# A nanobody against a putative pre-16S rRNA nuclease

The target is a putative pre-16S rRNA nuclease from the Parcubacteria group, possibly one domain of a longer protein.

Target sequence: MNLLAVDFGEKNIGLAFCDTEIKLPLSLESLRVETEEQALQEISETIKSRNIELAVFGLPLNFEFKETKQSQKTRDFAAKLEEKLGVKIYFINEVLSSLLASRLKESSKNTHSSSALLLLEDYLDKLEEQAK

The site centres on the target's strand from Y90 to V95, flanked by a loop bearing F63 and F65 and a charged helix bearing D122, D125, K126 and E129. The binder is a nanobody, numbered sequentially along its chain rather than by antibody convention.

Starting nanobody: EVQLQASGGGLVQPGGSLRLSCAASGITIRTYYMSWYRQAPGKQREVVATIYTNGGTIYQDSVEGRFTISRDMAKNTVYLQMNSLKPEDTAVYFCNARDIDYDGPQYWGQGTQVTVSS

The predicted pose of the binder on its target:
């Protein structure tokens, strides 16, 4: 099964990929977009070219694990992607990315794709625990 | 059955320290977000500290620098080290386990009372 993890933002989008048969997650090049339509198009192209069956989205909840304006925007975007392509969507509670990203900024300028990689690793760990 | 057993509360003077423990059974804490919450009388329950699956930690502003959340995977136990305690830290403290899946389950421990009084 081919998975795409998405750390969605209005202008910067982090991406990570894994084939669950190989279990080697890869950080992909981040997308910089000007519009939602561009984001939909570019992510749709990635989904098609990599035969993605499940898109894993981080929901940016606040410190109290409650919905935010950004988490609602993430949900709205994921719904449009599902409608357009029929890809399955899975939501993960996301660590507040700005705090975690600031702790990682010393090691990488591509922090959005590093966050997407973490989402993907969390999902894979959950699958492994369920298989036991 | 998932159980979270919180302990370590008590009465302490301002400036004192306490260490809370939360022993988990029925889940493996490695794949859960583990948090400490507190509830003062007449107040809503609020999150104090969270340790994520990757080991990252986030704290409420009022406790950052004074409280430390940690975990011991071998004992399947989460800790809250509370230093420089203030009267406003007086509350019942609860541990919580939250699935990474937004729609997944949460589990709550029973509370342990922390009282900071001169």
């Amino acid at each position: 099964m081919n998975l795409l993890a998405v750390d969605f933002g209005e202008k910067n989008i982090g991406l990570a990929f894994c084939d669950t048969e190989i279990k080697l997650p890869l950080s992909l090049e981040s997308l910089r977009v000007e519009t939602e339509e561009q984001a939909l198009q570019e992510i749709s192209e990635t989904i098609k070219s990599r035969n993605i069956e499940l898109a894993v989205f981080g929901l940016p909840l606040n410190f109290e694990f409650k919905e935010t304006k950004q988490s609602q925007k993430t949900r709205d975007f994921a719904a449009k992607l599902e409608e357009k392509l029929g890809v399955k969507i899975y939501f993960i509670n996301e660590v507040l990315s700005s705090l975690l990203a600031s702790r990682l900024k010393e090691s990488s300028k591509n922090t959005h794709s590093s966050s997407a990689l973490l989402l993907l690793e969390d999902y894979l760990d959950k699958l492994e625990e369920q298989a036991k | 059955e998932v159980q979270l057993q919180a302990s370590g509360g008590g009465l302490v003077q301002p400036g004192g320290s306490l260490r809370l423990s939360c022993a988990a059974s029925g889940i493996t804490i490695r794949t859960y977000y583990m948090s400490w919450y507190r509830q003062a009388p007449g107040k809503q329950r609020e999150v104090v500290a969270t340790i994520y699956t990757n080991g990252g930690t986030i704290y409420q502003d009022s406790v950052e620098g004074r409280f430390t959340i940690s975990r011991d995977m071998a004992k399947n136990t989460v800790y809250l080290q509370m230093n420089s305690l203030k009267p406003e830290d007086t509350a019942v403290y609860f541990c919580n386990a939250r699935d990474i899946d937004y729609d997944g389950p949460q589990y709550w421990g029973q509370g342990t009372q922390v009282t900071v009084s001169s």

Nothing here is measured: all structures and effects are predictions. Each step puts substitutions into the parent, the best design so far, and is compared with it.

## The central strand and the aromatic loop

From what the model says, Y59F+D101E likely has no real effect on binding. Binder position 59, in CDR2, only grazes target F63 with or without its hydroxyl. In CDR3, glutamate keeps the aspartate's hydrogen bond to target Y90 and adds a salt bridge to target K126 and a backbone hydrogen bond to target N93. Binder Y102 loses its packing against target F91, however, and the parent stays.

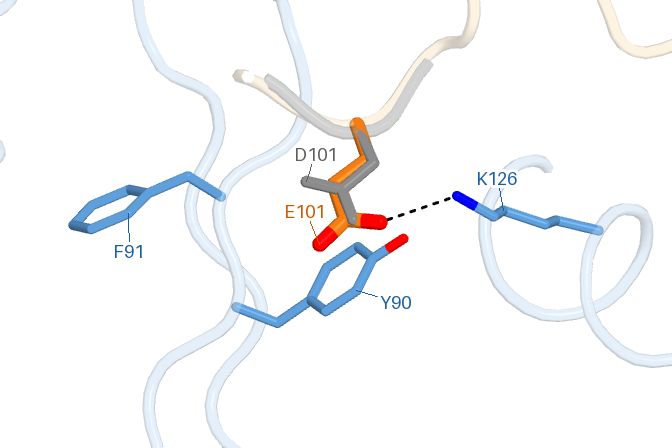
D101E beside target Y90, F91 and K126, with the old side chain gray, the new one orange and target residues blue. In every panel, a dashed line is a polar contact in that particular model; the discussion ignores those that don't recur across predictions.

The R98H variant is predicted to associate far less readily than the parent. Binder R98, in CDR3, lies against target F65, and a shorter histidine may be unable to cover that ring. This is an inference, since the variant yields no reliable placement to inspect. The arginine stays.

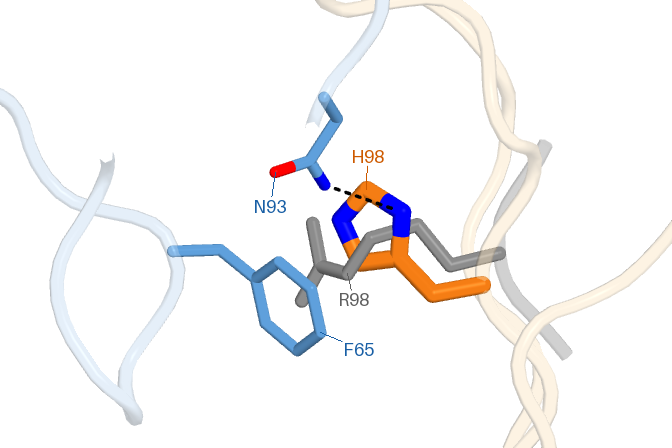
R98H with target F65 and N93.

It would seem that Y33W+G56L leaves predicted affinity higher. In CDR1, tryptophan gives up the tyrosine's hydrogen bond to the backbone of target N93, but keeps contact with that residue and F65 while spreading onto L61 and E94. In CDR2, leucine reaches target L100, where glycine had no lasting partner. Both plausibly bury more nonpolar surface, though the credit cannot be divided. This pair becomes the parent.

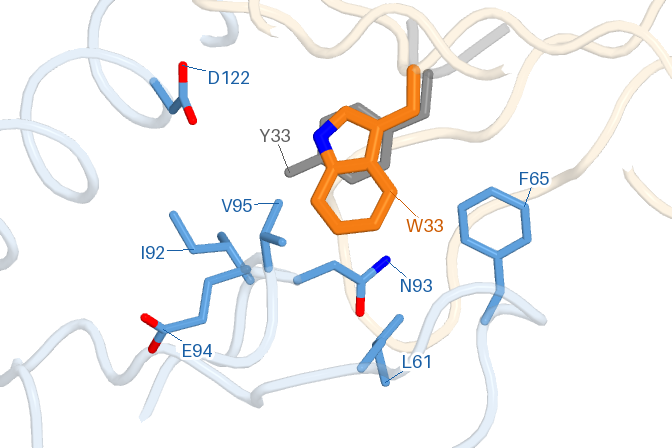
Y33W among target L61, F65, N93, E94 and V95.

## Nonpolar contacts in CDR2 and CDR3

According to the model, I58M+I100E likely diminishes binding greatly, and it is dropped. In the parent, binder I58 in CDR2 rests against target F63, L99 and R103. Binder I100 in CDR3 lies against target D122 and K126 while its backbone hydrogen-bonds to target N93. The variant has no dependable geometry. A carboxylate crowded against target D122 is a reasonable suspect, but the methionine may contribute.

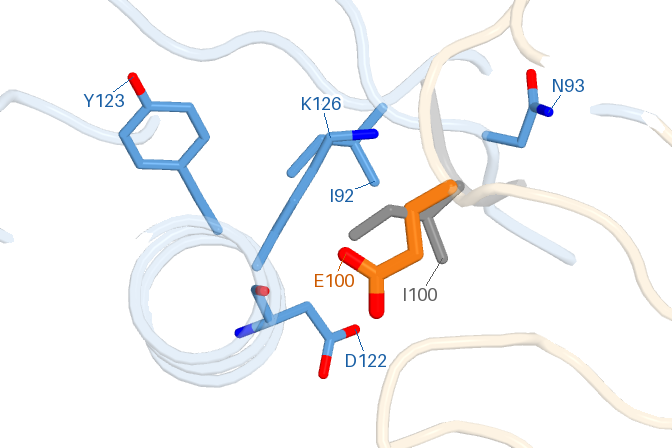
I100E near target I92, N93, D122 and K126.

With Y52M, the nanobody is expected to associate about as readily as the parent, which is retained. Methionine takes over this CDR2 tyrosine's contact with target V95, while small contacts come and go elsewhere. A nonpolar side chain seems sufficient here, aromatic or not.

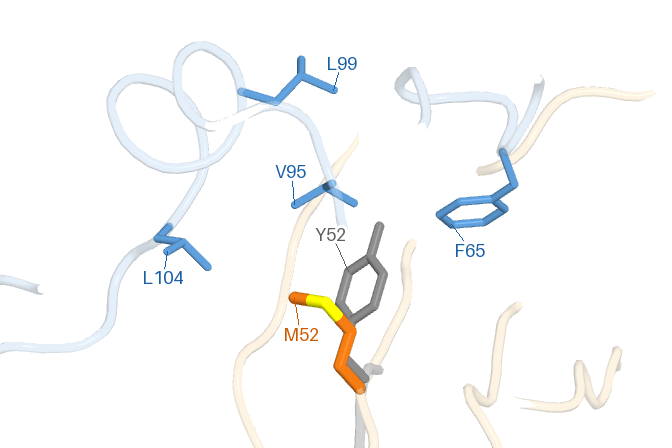
Y52M with target F65, V95 and L99.

T50I+I100K appears to leave modelled affinity far lower and is set aside. Binder T50, in CDR2, normally touches target F65, and isoleucine may crowd that ring. Lysine puts a charge where binder I100 lay against target K126 and D122. No trustworthy complex emerges, so either could be responsible, though both charges have now accompanied large losses at binder position 100.

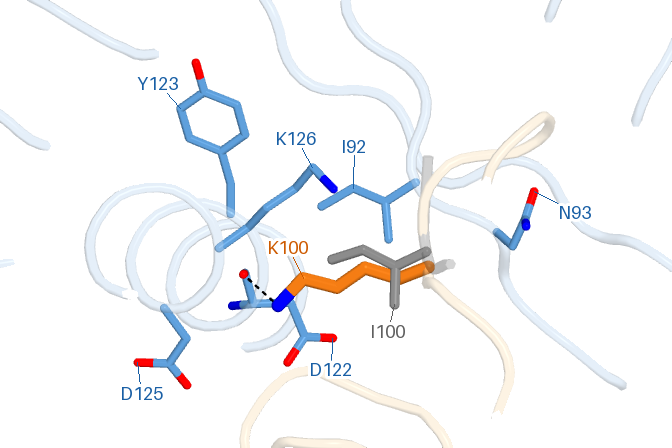
I100K near target I92, D122, D125 and K126.

## CDR1 and the acidic helix

On the model's account, R30H likely makes little difference to binding. Binder R30, in CDR1, forms salt bridges with target D125 and E129, whereas histidine offers a hydrogen bond to D125. The salt bridges seem dispensable, perhaps because water competes well for charges at the rim of an interface. The parent is unchanged.

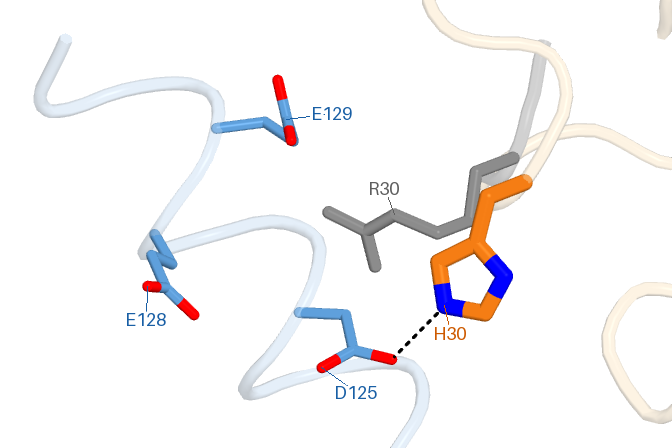
R30H facing target D125, E128 and E129.

The R30D+W33Y variant is computed to associate much less readily and is not kept. Aspartate holds no stable contact and may be repelled by the acidic helix. The restored tyrosine regains its hydrogen bond to the backbone of target N93 but loses target L61, F65 and E94. Binder Y37 and T50 also leave target F65. Both repulsion and poorer packing could contribute.

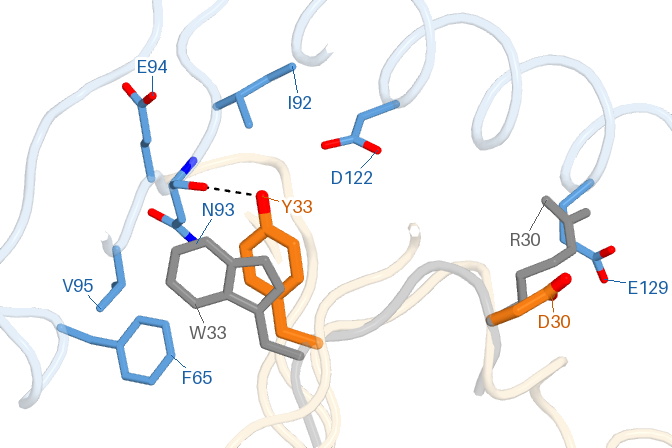
W33Y and R30D with target F65, N93, E94 and E129.

## The patch between target F63 and L99

I58L, it would seem, raises predicted affinity. Leucine meets the same target residues as isoleucine, F63, L99 and R103, and binder V47 loses its contact with target E64. The contacts do not explain the gain, though moving the branch one carbon outward may improve the fit. I58L joins the parent.

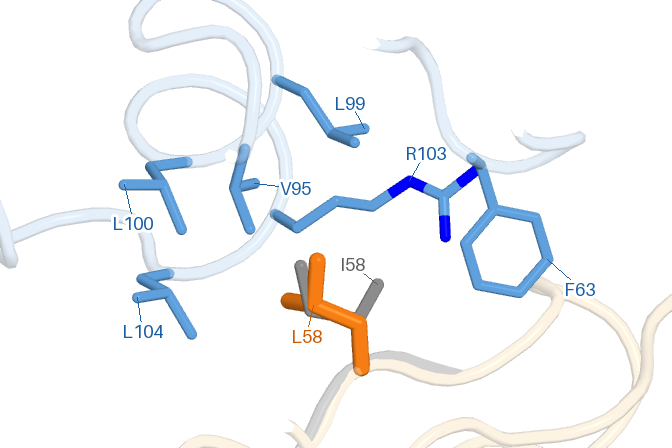
I58L among target F63, L99 and R103.

## CDR3 along the strand, CDR1 at the rim

From what the model says, T28Q+Y102L likely weakens binding severely, so it goes no further. In CDR1, glutamine still touches target E129 but lacks the threonine's hydrogen bond. In CDR3, Y102 spans target L59, L61, E67 and N93, hydrogen-bonding to E67, while leucine reaches only L59 and F91. The lost aromatic coverage is my guess for the main cause, although neither substitution is tested alone.

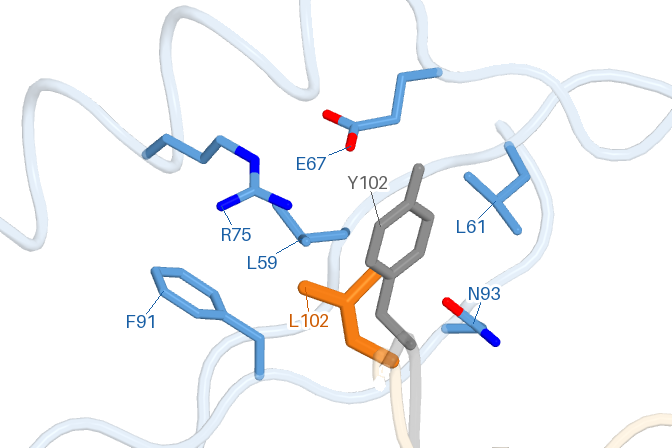
Y102L with target L59, L61, E67, F91 and N93.

The nanobody carrying D99L+I100T is predicted to associate far less readily, and the parent stands. Leucine at binder position 99 loses the aspartate's salt bridge to target K126 and its backbone hydrogen bond to target N93. Threonine at 100 preserves the backbone bonding to target N93 but no longer packs against I92, D122 or K126. That bonding alone is apparently not enough.

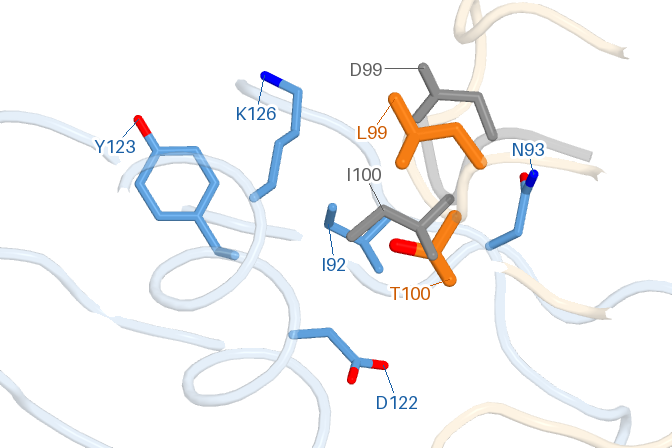
I100T and D99L beside target I92, N93, D122 and K126.

It would seem that R30K+T31Y leaves computed affinity where it was. Lysine only brushes target D125, giving up the arginine's salt bridges, and tyrosine covers target D125 and E129 as threonine did. Binder Y32 gains contact with target E129 while binder T28 loses it. This rim of CDR1 looks tolerant, and the parent remains.

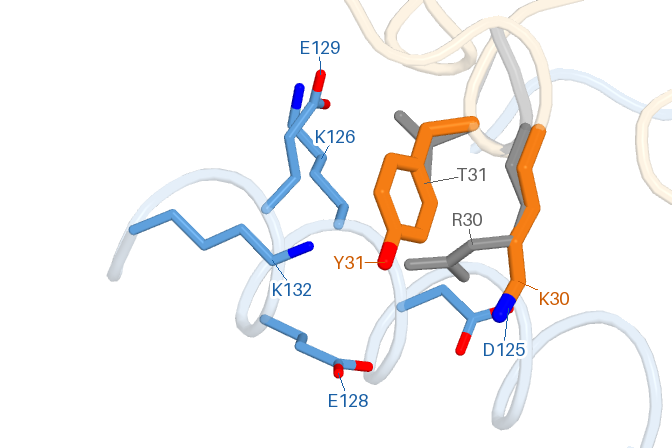
T31Y and R30K along target D125, K126 and E129.

The model suggests that D99Y+I100L likely enhances binding. Tyrosine keeps the backbone hydrogen bond to target N93 and forgoes the salt bridge to target K126, so losing that bridge is probably not what undid D99L+I100T. Leucine retains all of the isoleucine's contacts. Elsewhere, binder N54 reaches target L118, binder E64 forms a salt bridge with target R103, and the backbone of binder D101 bonds to target N93, while binder Y102 loses its hydrogen bond to target E67. The nanobody may be seated slightly differently. Both substitutions are carried forward, with the credit undivided.

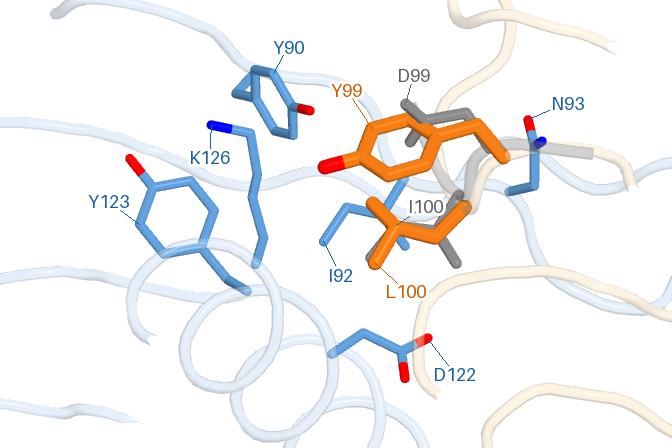
I100L and D99Y with target I92, N93, D122 and K126.

## Around target F65, Y90 and V95

The T50M+D101G variant is expected to associate far less readily and is discarded. Methionine adds bulk where binder T50 meets target F65. Glycine removes the side chain that binds target Y90 and may loosen CDR3. The complex cannot be placed with confidence, so both explanations are conjecture.

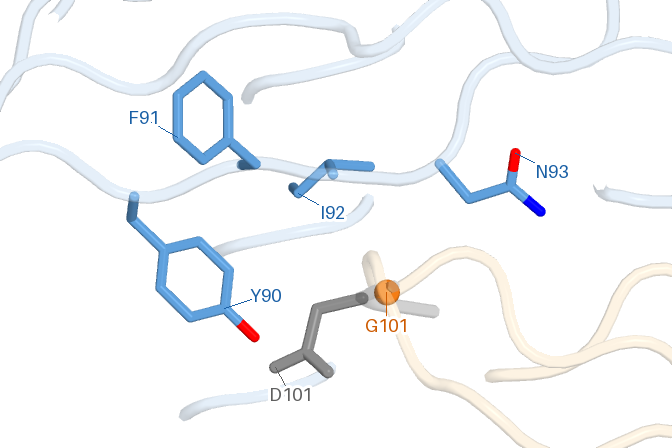
D101G beside target Y90, F91, I92 and N93.

Y52D+L58H would appear to leave predicted affinity much lower, and is also dropped. Aspartate loses the contact with target V95 that both tyrosine and methionine made. Histidine keeps target F63 but trades L99 for V95, and binder Y37, V47 and T50 all part from target F65. Polar groups probably suit this greasy surface poorly, though the two effects cannot be separated.

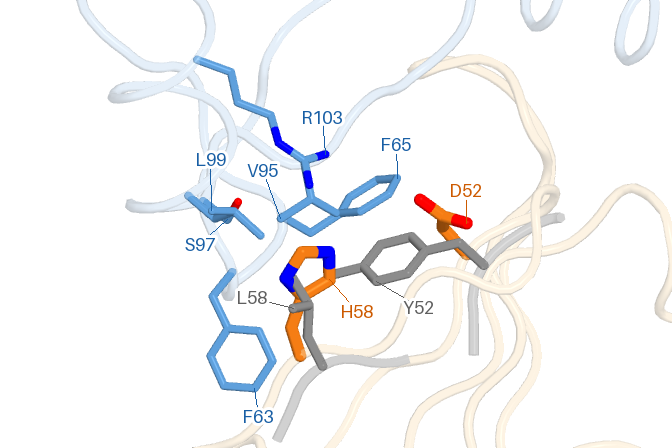
L58H and Y52D among target F63, F65, V95 and L99.

By the model's reckoning, S35T likely leaves binding unchanged. The added methyl turns a glancing CDR1 contact with target F65 into real packing, while binder E64 loses its salt bridge to target R103. These may offset each other, and the parent is kept.

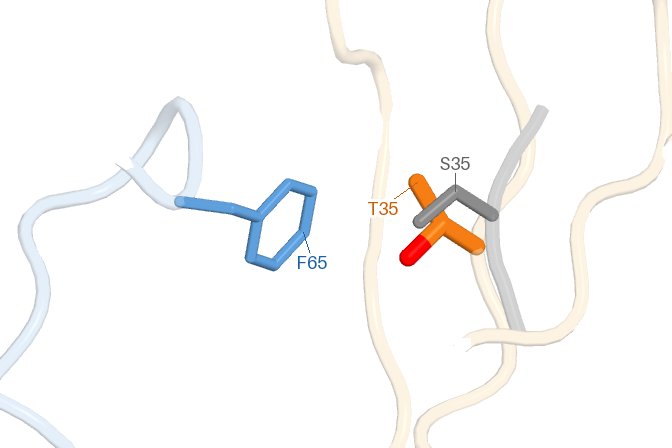
S35T next to target F65.

## What the target asks of a binder

The best design overall carries Y33W+G56L+I58L+D99Y+I100L. It is predicted to bind far better than the starting nanobody, through a confidently modelled interface.

Final nanobody: EVQLQASGGGLVQPGGSLRLSCAASGITIRTYWMSWYRQAPGKQREVVATIYTNGLTLYQDSVEGRFTISRDMAKNTVYLQMNSLKPEDTAVYFCNARYLDYDGPQYWGQGTQVTVSS

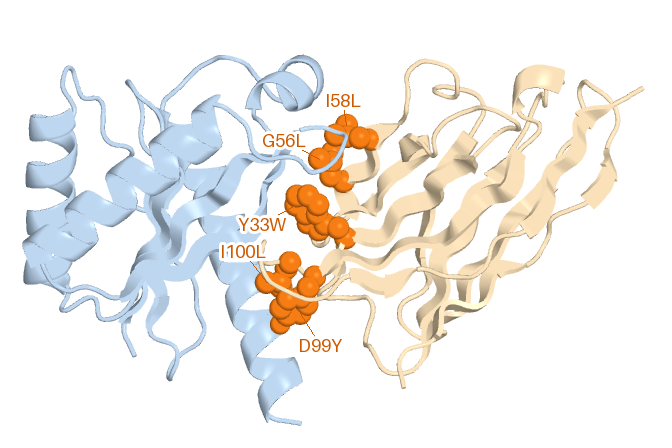
The final complex, with the target pale blue, the binder pale orange and side chains that differ from the start as orange spheres.

The predictions favor a CDR3 whose backbone bonds to target N93, with leucine or isoleucine at binder position 100, an acid at 101 for target Y90, and tyrosine at 102 across target L59 and L61. Tyrosine at binder 99 does well alongside leucine at 100. Around target F65, they favor binder W33, R98 and the small T50. CDR2 does best with nonpolar side chains: tyrosine or methionine at 52 for target V95, leucine at 56 for target L100, and leucine at 58 for target F63 and L99.

The clearest thing to avoid is histidine at binder position 98. Other warnings come from paired substitutions and are less certain: charged or small polar residues at 100, extra bulk at 50, polar residues at 52 and 58, glycine at 101, leucine at 102, and an acid at 30. Salt bridges to the charged helix appear negotiable, and the predictions lean instead toward close nonpolar packing around the backbone contact with the strand.